Student: The target is a bacterial YokE-like PH domain-containing protein: MNEQKLEKQRQNLVERGVLSPDEKLYGSSTINYTEKLVGRIETWNQGGVAIFTDRQVILTKGFSCEYIHIPYSCIKELGKCNQGFFPIGMVITYENRESGEIVTEKISLGKRKKWLQIISEKTGL

The starting minibinder is: GLKEYIKIMAIIAFSRNMIPFLDTAEEIESVKRILEKLKAGTPFPYAKRLLQELIEEAERKLQ

This is the structural model for those sequences.
């Protein structure tokens, strides 16, 4: 059942050009951003999705159709953080290949332990 | 006062949005502990009731 839904999701993303045809999808989680104002309540409303594959982490934001592609080789730092008193945040620092800019994203996500383990294995962090 | 009521109500609204992200028993227990402290510390009966609802919602995630 979960395998069938995961493959359907993978095929949808391949059809949309988000994933390569041979890219393996591990799953996805709904996320919220805390980009600039850690602990500010107003920032919890900016949502999106994190998509985890064998090659990259892909982030979206709720107002944008853009996919932020973060190959594991571009991830420089990985850590935990809190959203207020909720121990559900992940800090990911990466290099934007197009601009060369180092970006730090702070997101809240479900199954944080699972996704941190996958990223850590892929990056050695 | 009104300032303190606004503060606790904002915390409650924020907490309601964040509970869906809780996953592990450790995460849930950490949050429940703080919600219990907030419930005990607030003088506002409505806030106490809403905090109790959040605690119960977090407990349901252990299922």
């Amino acid at each position: 059942m979960n395998e069938q839904k995961l493959e359907k999701q993978r095929q949808n993303l391949v059809e949309r050009g988000v994933l390569s045809p041979d890219e393996k999808l591990y799953g996805s989680s709904t996320i919220n951003y805390t980009e600039k104002l850690v602990g500010r309540i107003e920032t919890w409303n900016q949502g999106g999705v994190a998509i985890f594959t064998d090659r990259q982490v892909i982030l979206t934001k709720g107002f944008s159709c853009e996919y932020i592609h973060i190959p594991y080789s571009c991830i420089k730092e990985l850590g935990k953080c809190n959203q207020g008193f909720f121990p559900i945040g992940m800090v990911i620092t990466y290099e934007n290949r197009e601009s060369g800019e180092i970006v730090t994203e702070k997101i809240s996500l479900g199954k944080r332990k699972k996704w941190l383990q996958i990223i850590s294995e892929k990056t050695g962090l | 006062g009104l300032k303190e009521y606004i503060k606790i109500m904002a915390i409650i609204a924020f907490s309601r949005n964040m509970i869906p992200f809780l996953d592990t028993a450790e995460e849930i227990e950490s949050v429940k502990r703080i919600l219990e402290k907030l419930k005990a510390g607030t003088p506002f009966p409505y806030a106490k009731r809403l905090l109790q609802e959040l605690i119960e919602e977090a407990e349901r995630k252990l299922q």

Tutor: Every structure and binding outcome here is computed by a prediction model, not measured.

Student: What happens with N17L and F21R together?

Tutor: The pair is predicted to improve binding and becomes the running best. On the binder's first helix, N17 rests against target W44, while L17 has no lasting contact. F21 lies against the target's I31, N32, I88, S108 and L109. R21 reaches the same patch plus G110, and hydrogen-bonds to N32 and to both the side chain and backbone of S108. Binder I11 and T24 also pick up target F85 and K113. Arginine's long stem and polar tip seem suited to this mixed surface, though this variant cannot separate the swaps.

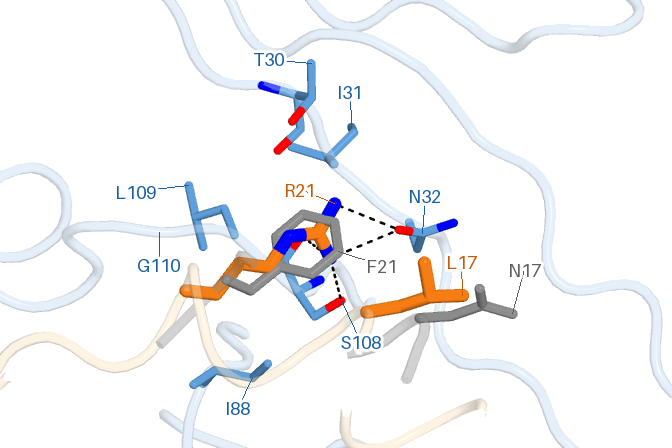
F21R and N17L with target residues including N32, I88 and S108, showing old side chains in gray, new ones in orange and the target in blue. Each close-up shows one of several predicted models, with close polar atoms joined by dashes; the text counts only contacts that most of the models share.

Student: And L38M, on the second helix?

Tutor: It ranks about level, so L38 stays. Leucine and methionine both touch target F85, which suggests either greasy side chain can serve.

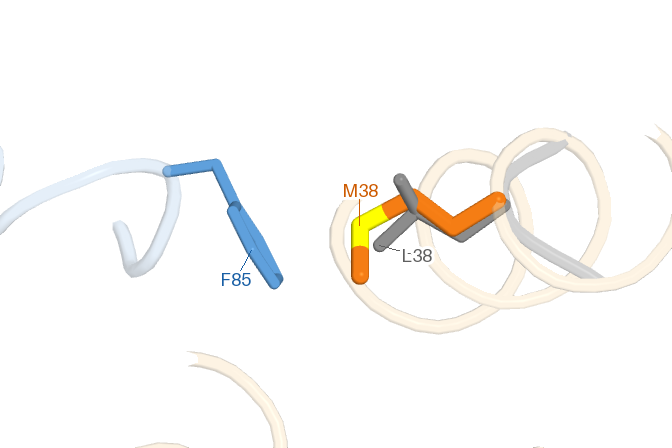
L38M beside target F85.

Student: What about L22M?

Tutor: It is predicted to impair binding severely. L22, in the loop after the first helix, sits against target F86, and with methionine the model finds no reliable placement for the binder. Leucine's compact, branched shape may matter here.

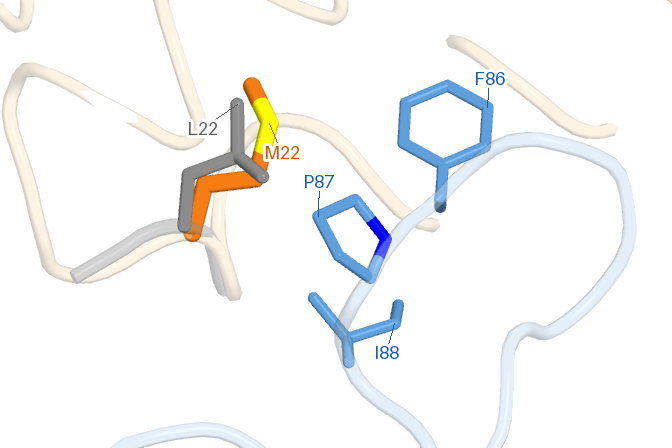
L22M with target F86, P87 and I88.

Student: How does the opposite exchange, M18L, fare?

Tutor: It scores far below the running best. M18, on the first helix, contacts target F86 and I88, while the leucine variant has no convincing bound arrangement. Perhaps leucine is too short, or branches in the wrong place.

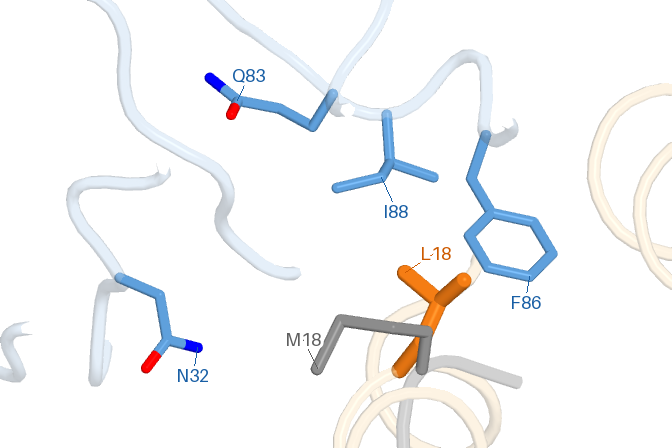
M18L with target N32, Q83, F86 and I88.

Student: Suppose I19M is combined with L22F?

Tutor: The calculation strongly disfavors that. I19 and L22 both press on target F86, and after the swaps the binder cannot be placed with confidence. Either could be responsible, though a second large drop involving position 22 hints that it needs leucine's shape.

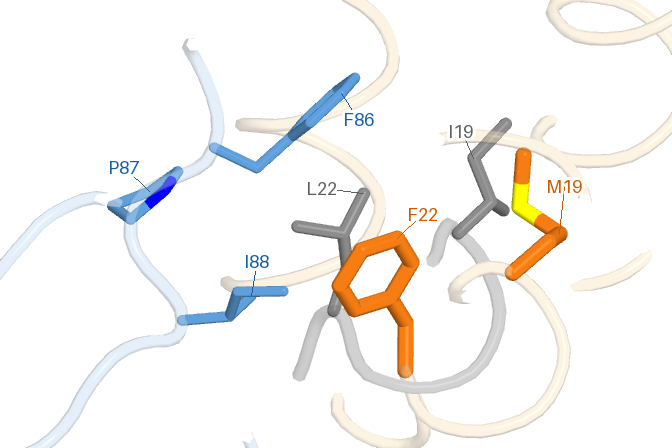
L22F and I19M with target F86, P87 and I88.

Student: What does M18K do?

Tutor: It is predicted to be advantageous and joins the running best. Lysine keeps methionine's contacts with target F86 and I88, adds Q83 and hydrogen-bonds to N32. Its unbranched stem presumably does methionine's job, while its amine reaches a polar partner.

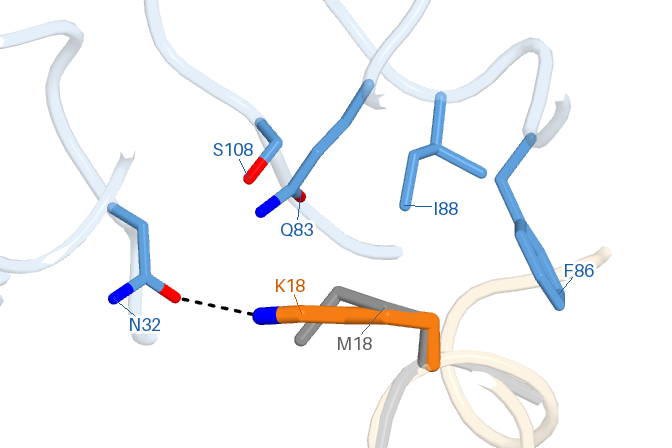
M18K with target N32, Q83, F86, I88 and S108.

Student: And K18Y with V31I?

Tutor: That variant ranks lower. Y18 still touches target Q83, F86 and I88, but bonds to N45 instead of N32. On the second helix, binder I31 meets target F85 and F86 as valine does. Binder L22 gains target P87, and binder D23 bonds to the backbone of R112 and K113, but binder F14 loses Q83 and F86, and L35 loses F85. Extra bulk from either swap may shift the fit.

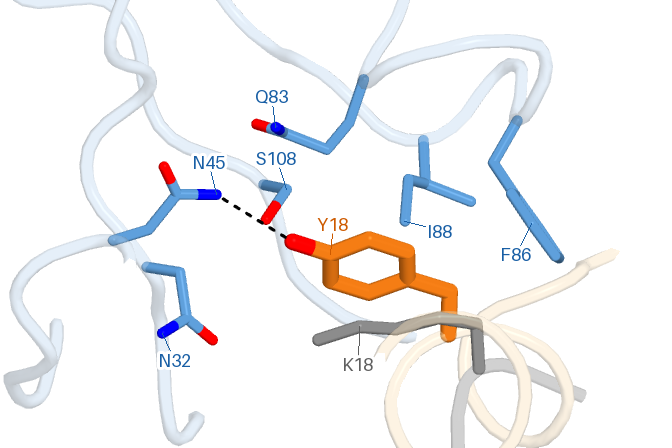
K18Y with target residues including N32, N45, F86 and I88.

Student: What about K18M with E27D?

Tutor: Together they are predicted to impair binding. M18 retains target F86 and I88 but gives up Q83 and the bond to N32. On the second helix, D27 preserves glutamate's contact with target P87 and its salt bridge to R112. Binder L22 and D23 make the same gains as in the previous variant. Losing lysine is the likelier cause, given the earlier comparison at 18, but aspartate may contribute.

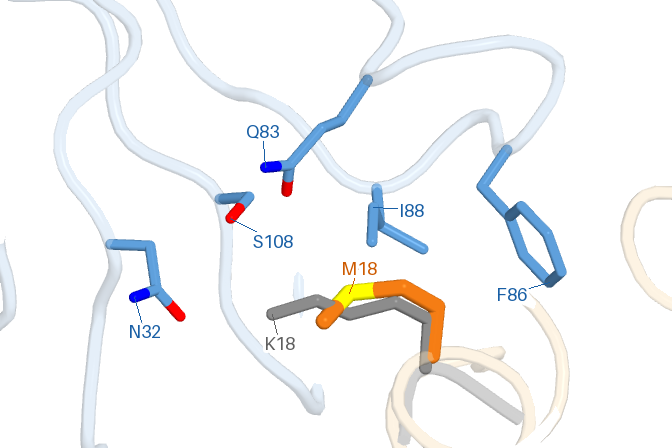
K18M with target N32, Q83, F86, I88 and S108.

Student: How does E27Q alone compare?

Tutor: It scores above the running best and is carried forward. Glutamine stays against target P87 and trades the R112 salt bridge for a hydrogen bond to P87's backbone. Binder D23 also gains a bond to the backbone of target K111. An amide can donate to a backbone carbonyl, as charged glutamate cannot, and that may be worth more here than the ion pair.

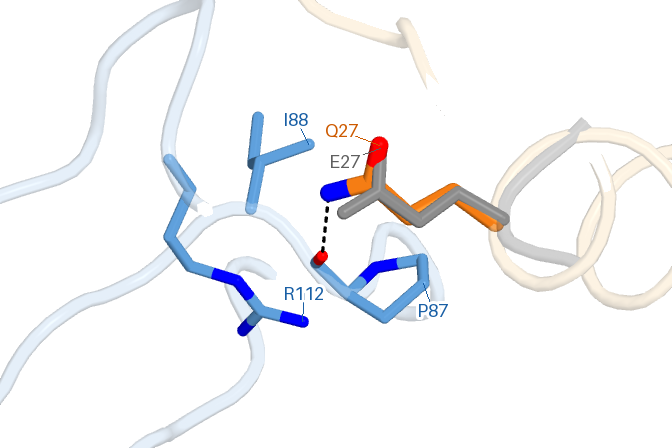
E27Q with target P87, I88 and R112.

Student: And Q27G?

Tutor: Glycine is predicted to be very damaging, leaving no trustworthy model of the complex. It removes the side chain that touches and bonds to target P87, and its flexibility may also loosen the helix.

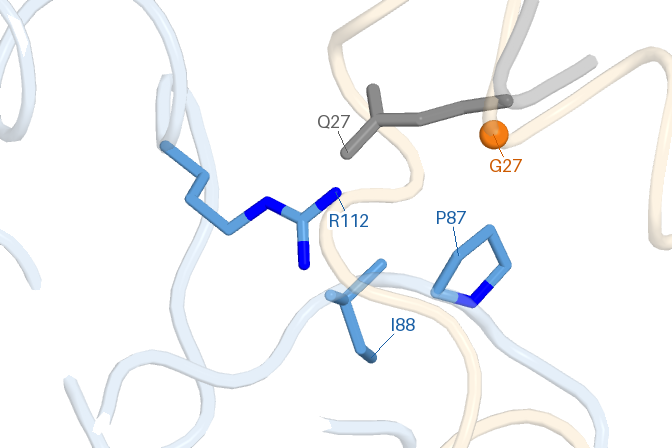
Q27G laid onto the earlier design's pose, with target P87, I88 and R112.

Student: What comes of I6R with K32L?

Tutor: The ranking is essentially unchanged, and neither is kept. These positions, on the binder's first and second helices, make no persistent contact with the target before or after.

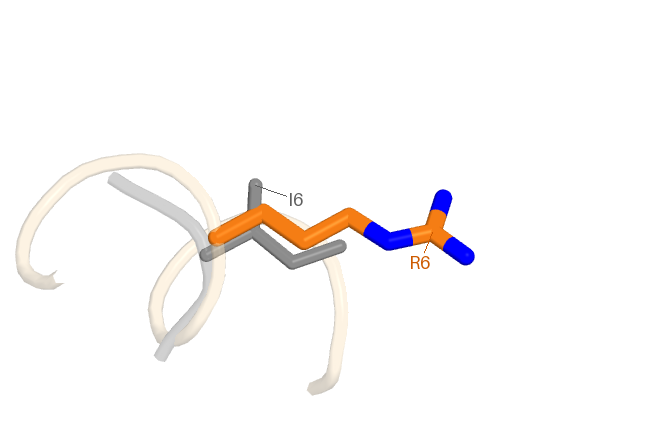
I6R, with no target residue near enough to draw.

Student: What about R21F with L38M?

Tutor: The calculation disfavors the pair. F21 touches target N32, I88, S108 and L109, but loses I31, G110 and arginine's hydrogen bonds, which in the running best also reach the backbone of T30. Binder K18 gains a bond to target Q83, and M38 still meets F85. Since L38M alone is neutral in an earlier design, losing arginine probably explains the drop.

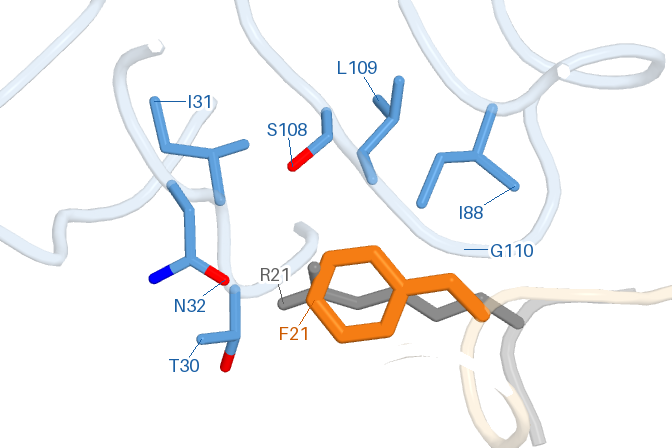
R21F with target residues including T30, N32, I88 and S108.

Student: And A58L, on the third helix?

Tutor: It is predicted to be tolerated, with no clear gain, so A58 remains. Neither side chain engages the target consistently.

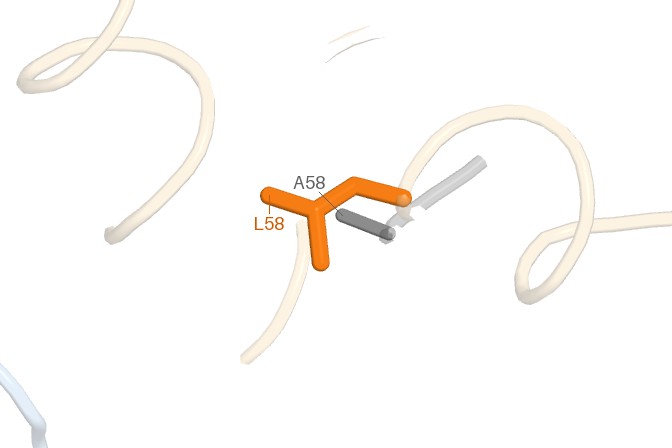
A58L, with no target residue within drawing range.

Student: How does R21Q fare?

Tutor: It ranks below the running best. Glutamine still lies against target I88, L109 and G110, but loses I31 and the bonds to T30, N32 and S108. Binder K18 again bonds to target Q83. Polarity alone seems insufficient, so arginine's reach and forked, hydrogen-donating tip probably matter.

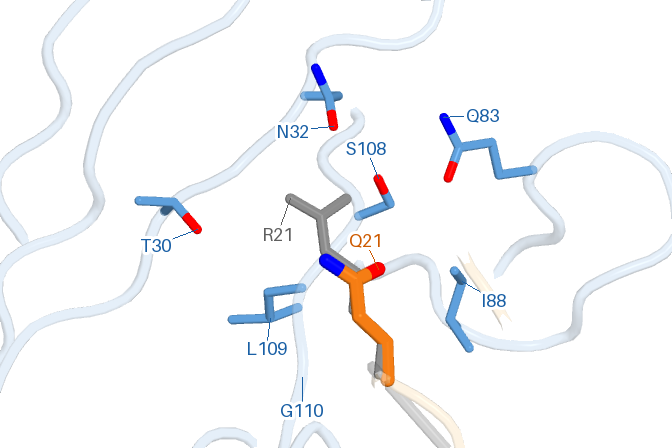
R21Q with target residues including T30, N32, I88 and S108.

Student: What does L2N do?

Tutor: It scores about the same and is not adopted. Neither residue at the start of the first helix holds a contact with the target. Binder R21 loses touch with target I31, at no evident cost.

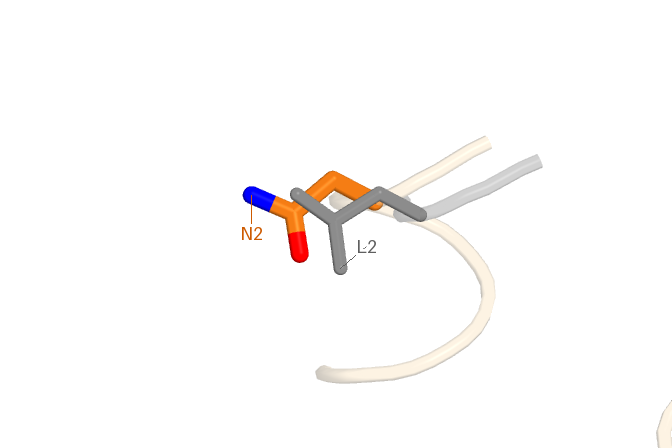
L2N, with no target residue close enough to show.

Student: And I34V?

Tutor: The calculation has no clear preference, so I34 stays. The smaller valine still reaches target F85 from the second helix, so the extra carbon appears dispensable.

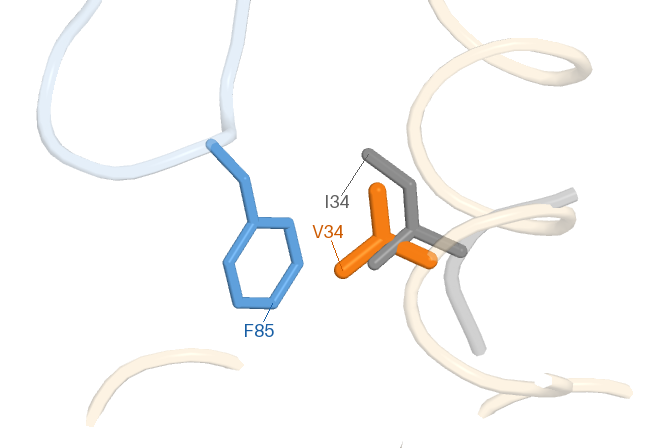
I34V beside target F85.

Student: Which design ranks highest overall?

Tutor: The one carrying N17L, M18K, F21R and E27Q. It ranks far above the start, and its interface is predicted with confidence.

Its sequence is: GLKEYIKIMAIIAFSRLKIPRLDTAEQIESVKRILEKLKAGTPFPYAKRLLQELIEEAERKLQ

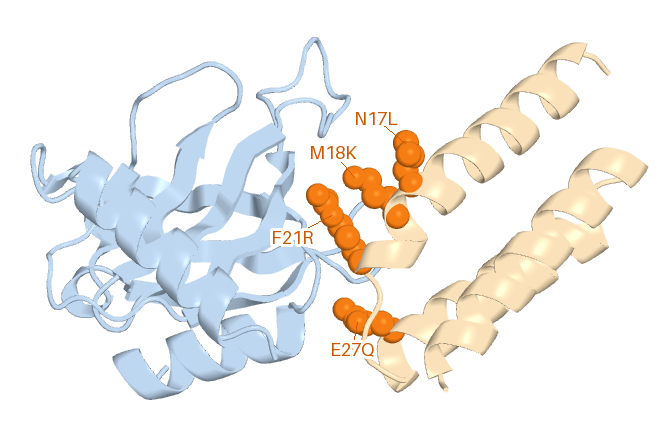
The final complex, with the target pale blue, the binder pale orange and side chains that differ from the start as orange spheres.

Student: What does this target want from a binder?

Tutor: The predictions favor hydrophobic cover for the target's F85 and F86 loop, with long polar side chains alongside. Binder I11, I34, L35 and L38 surround F85, where methionine at 38 or valine at 34 is tolerated. Binder F14, S15, I19, L22 and V31 meet F86, and leucine is the preferred residue of those tried at 22.

For the polar contacts, the predictions favor lysine at 18, reaching target N32; arginine at 21, bonding to T30, N32 and S108; and glutamine at 27, bonding to P87's backbone. Each also packs against the target.

They argue against leucine at 18, methionine at 22, glycine at 27, I19M with L22F and, less strongly, giving up K18 or R21. The swaps tried away from the interface, at 2, 6, 32 and 58, make little predicted difference.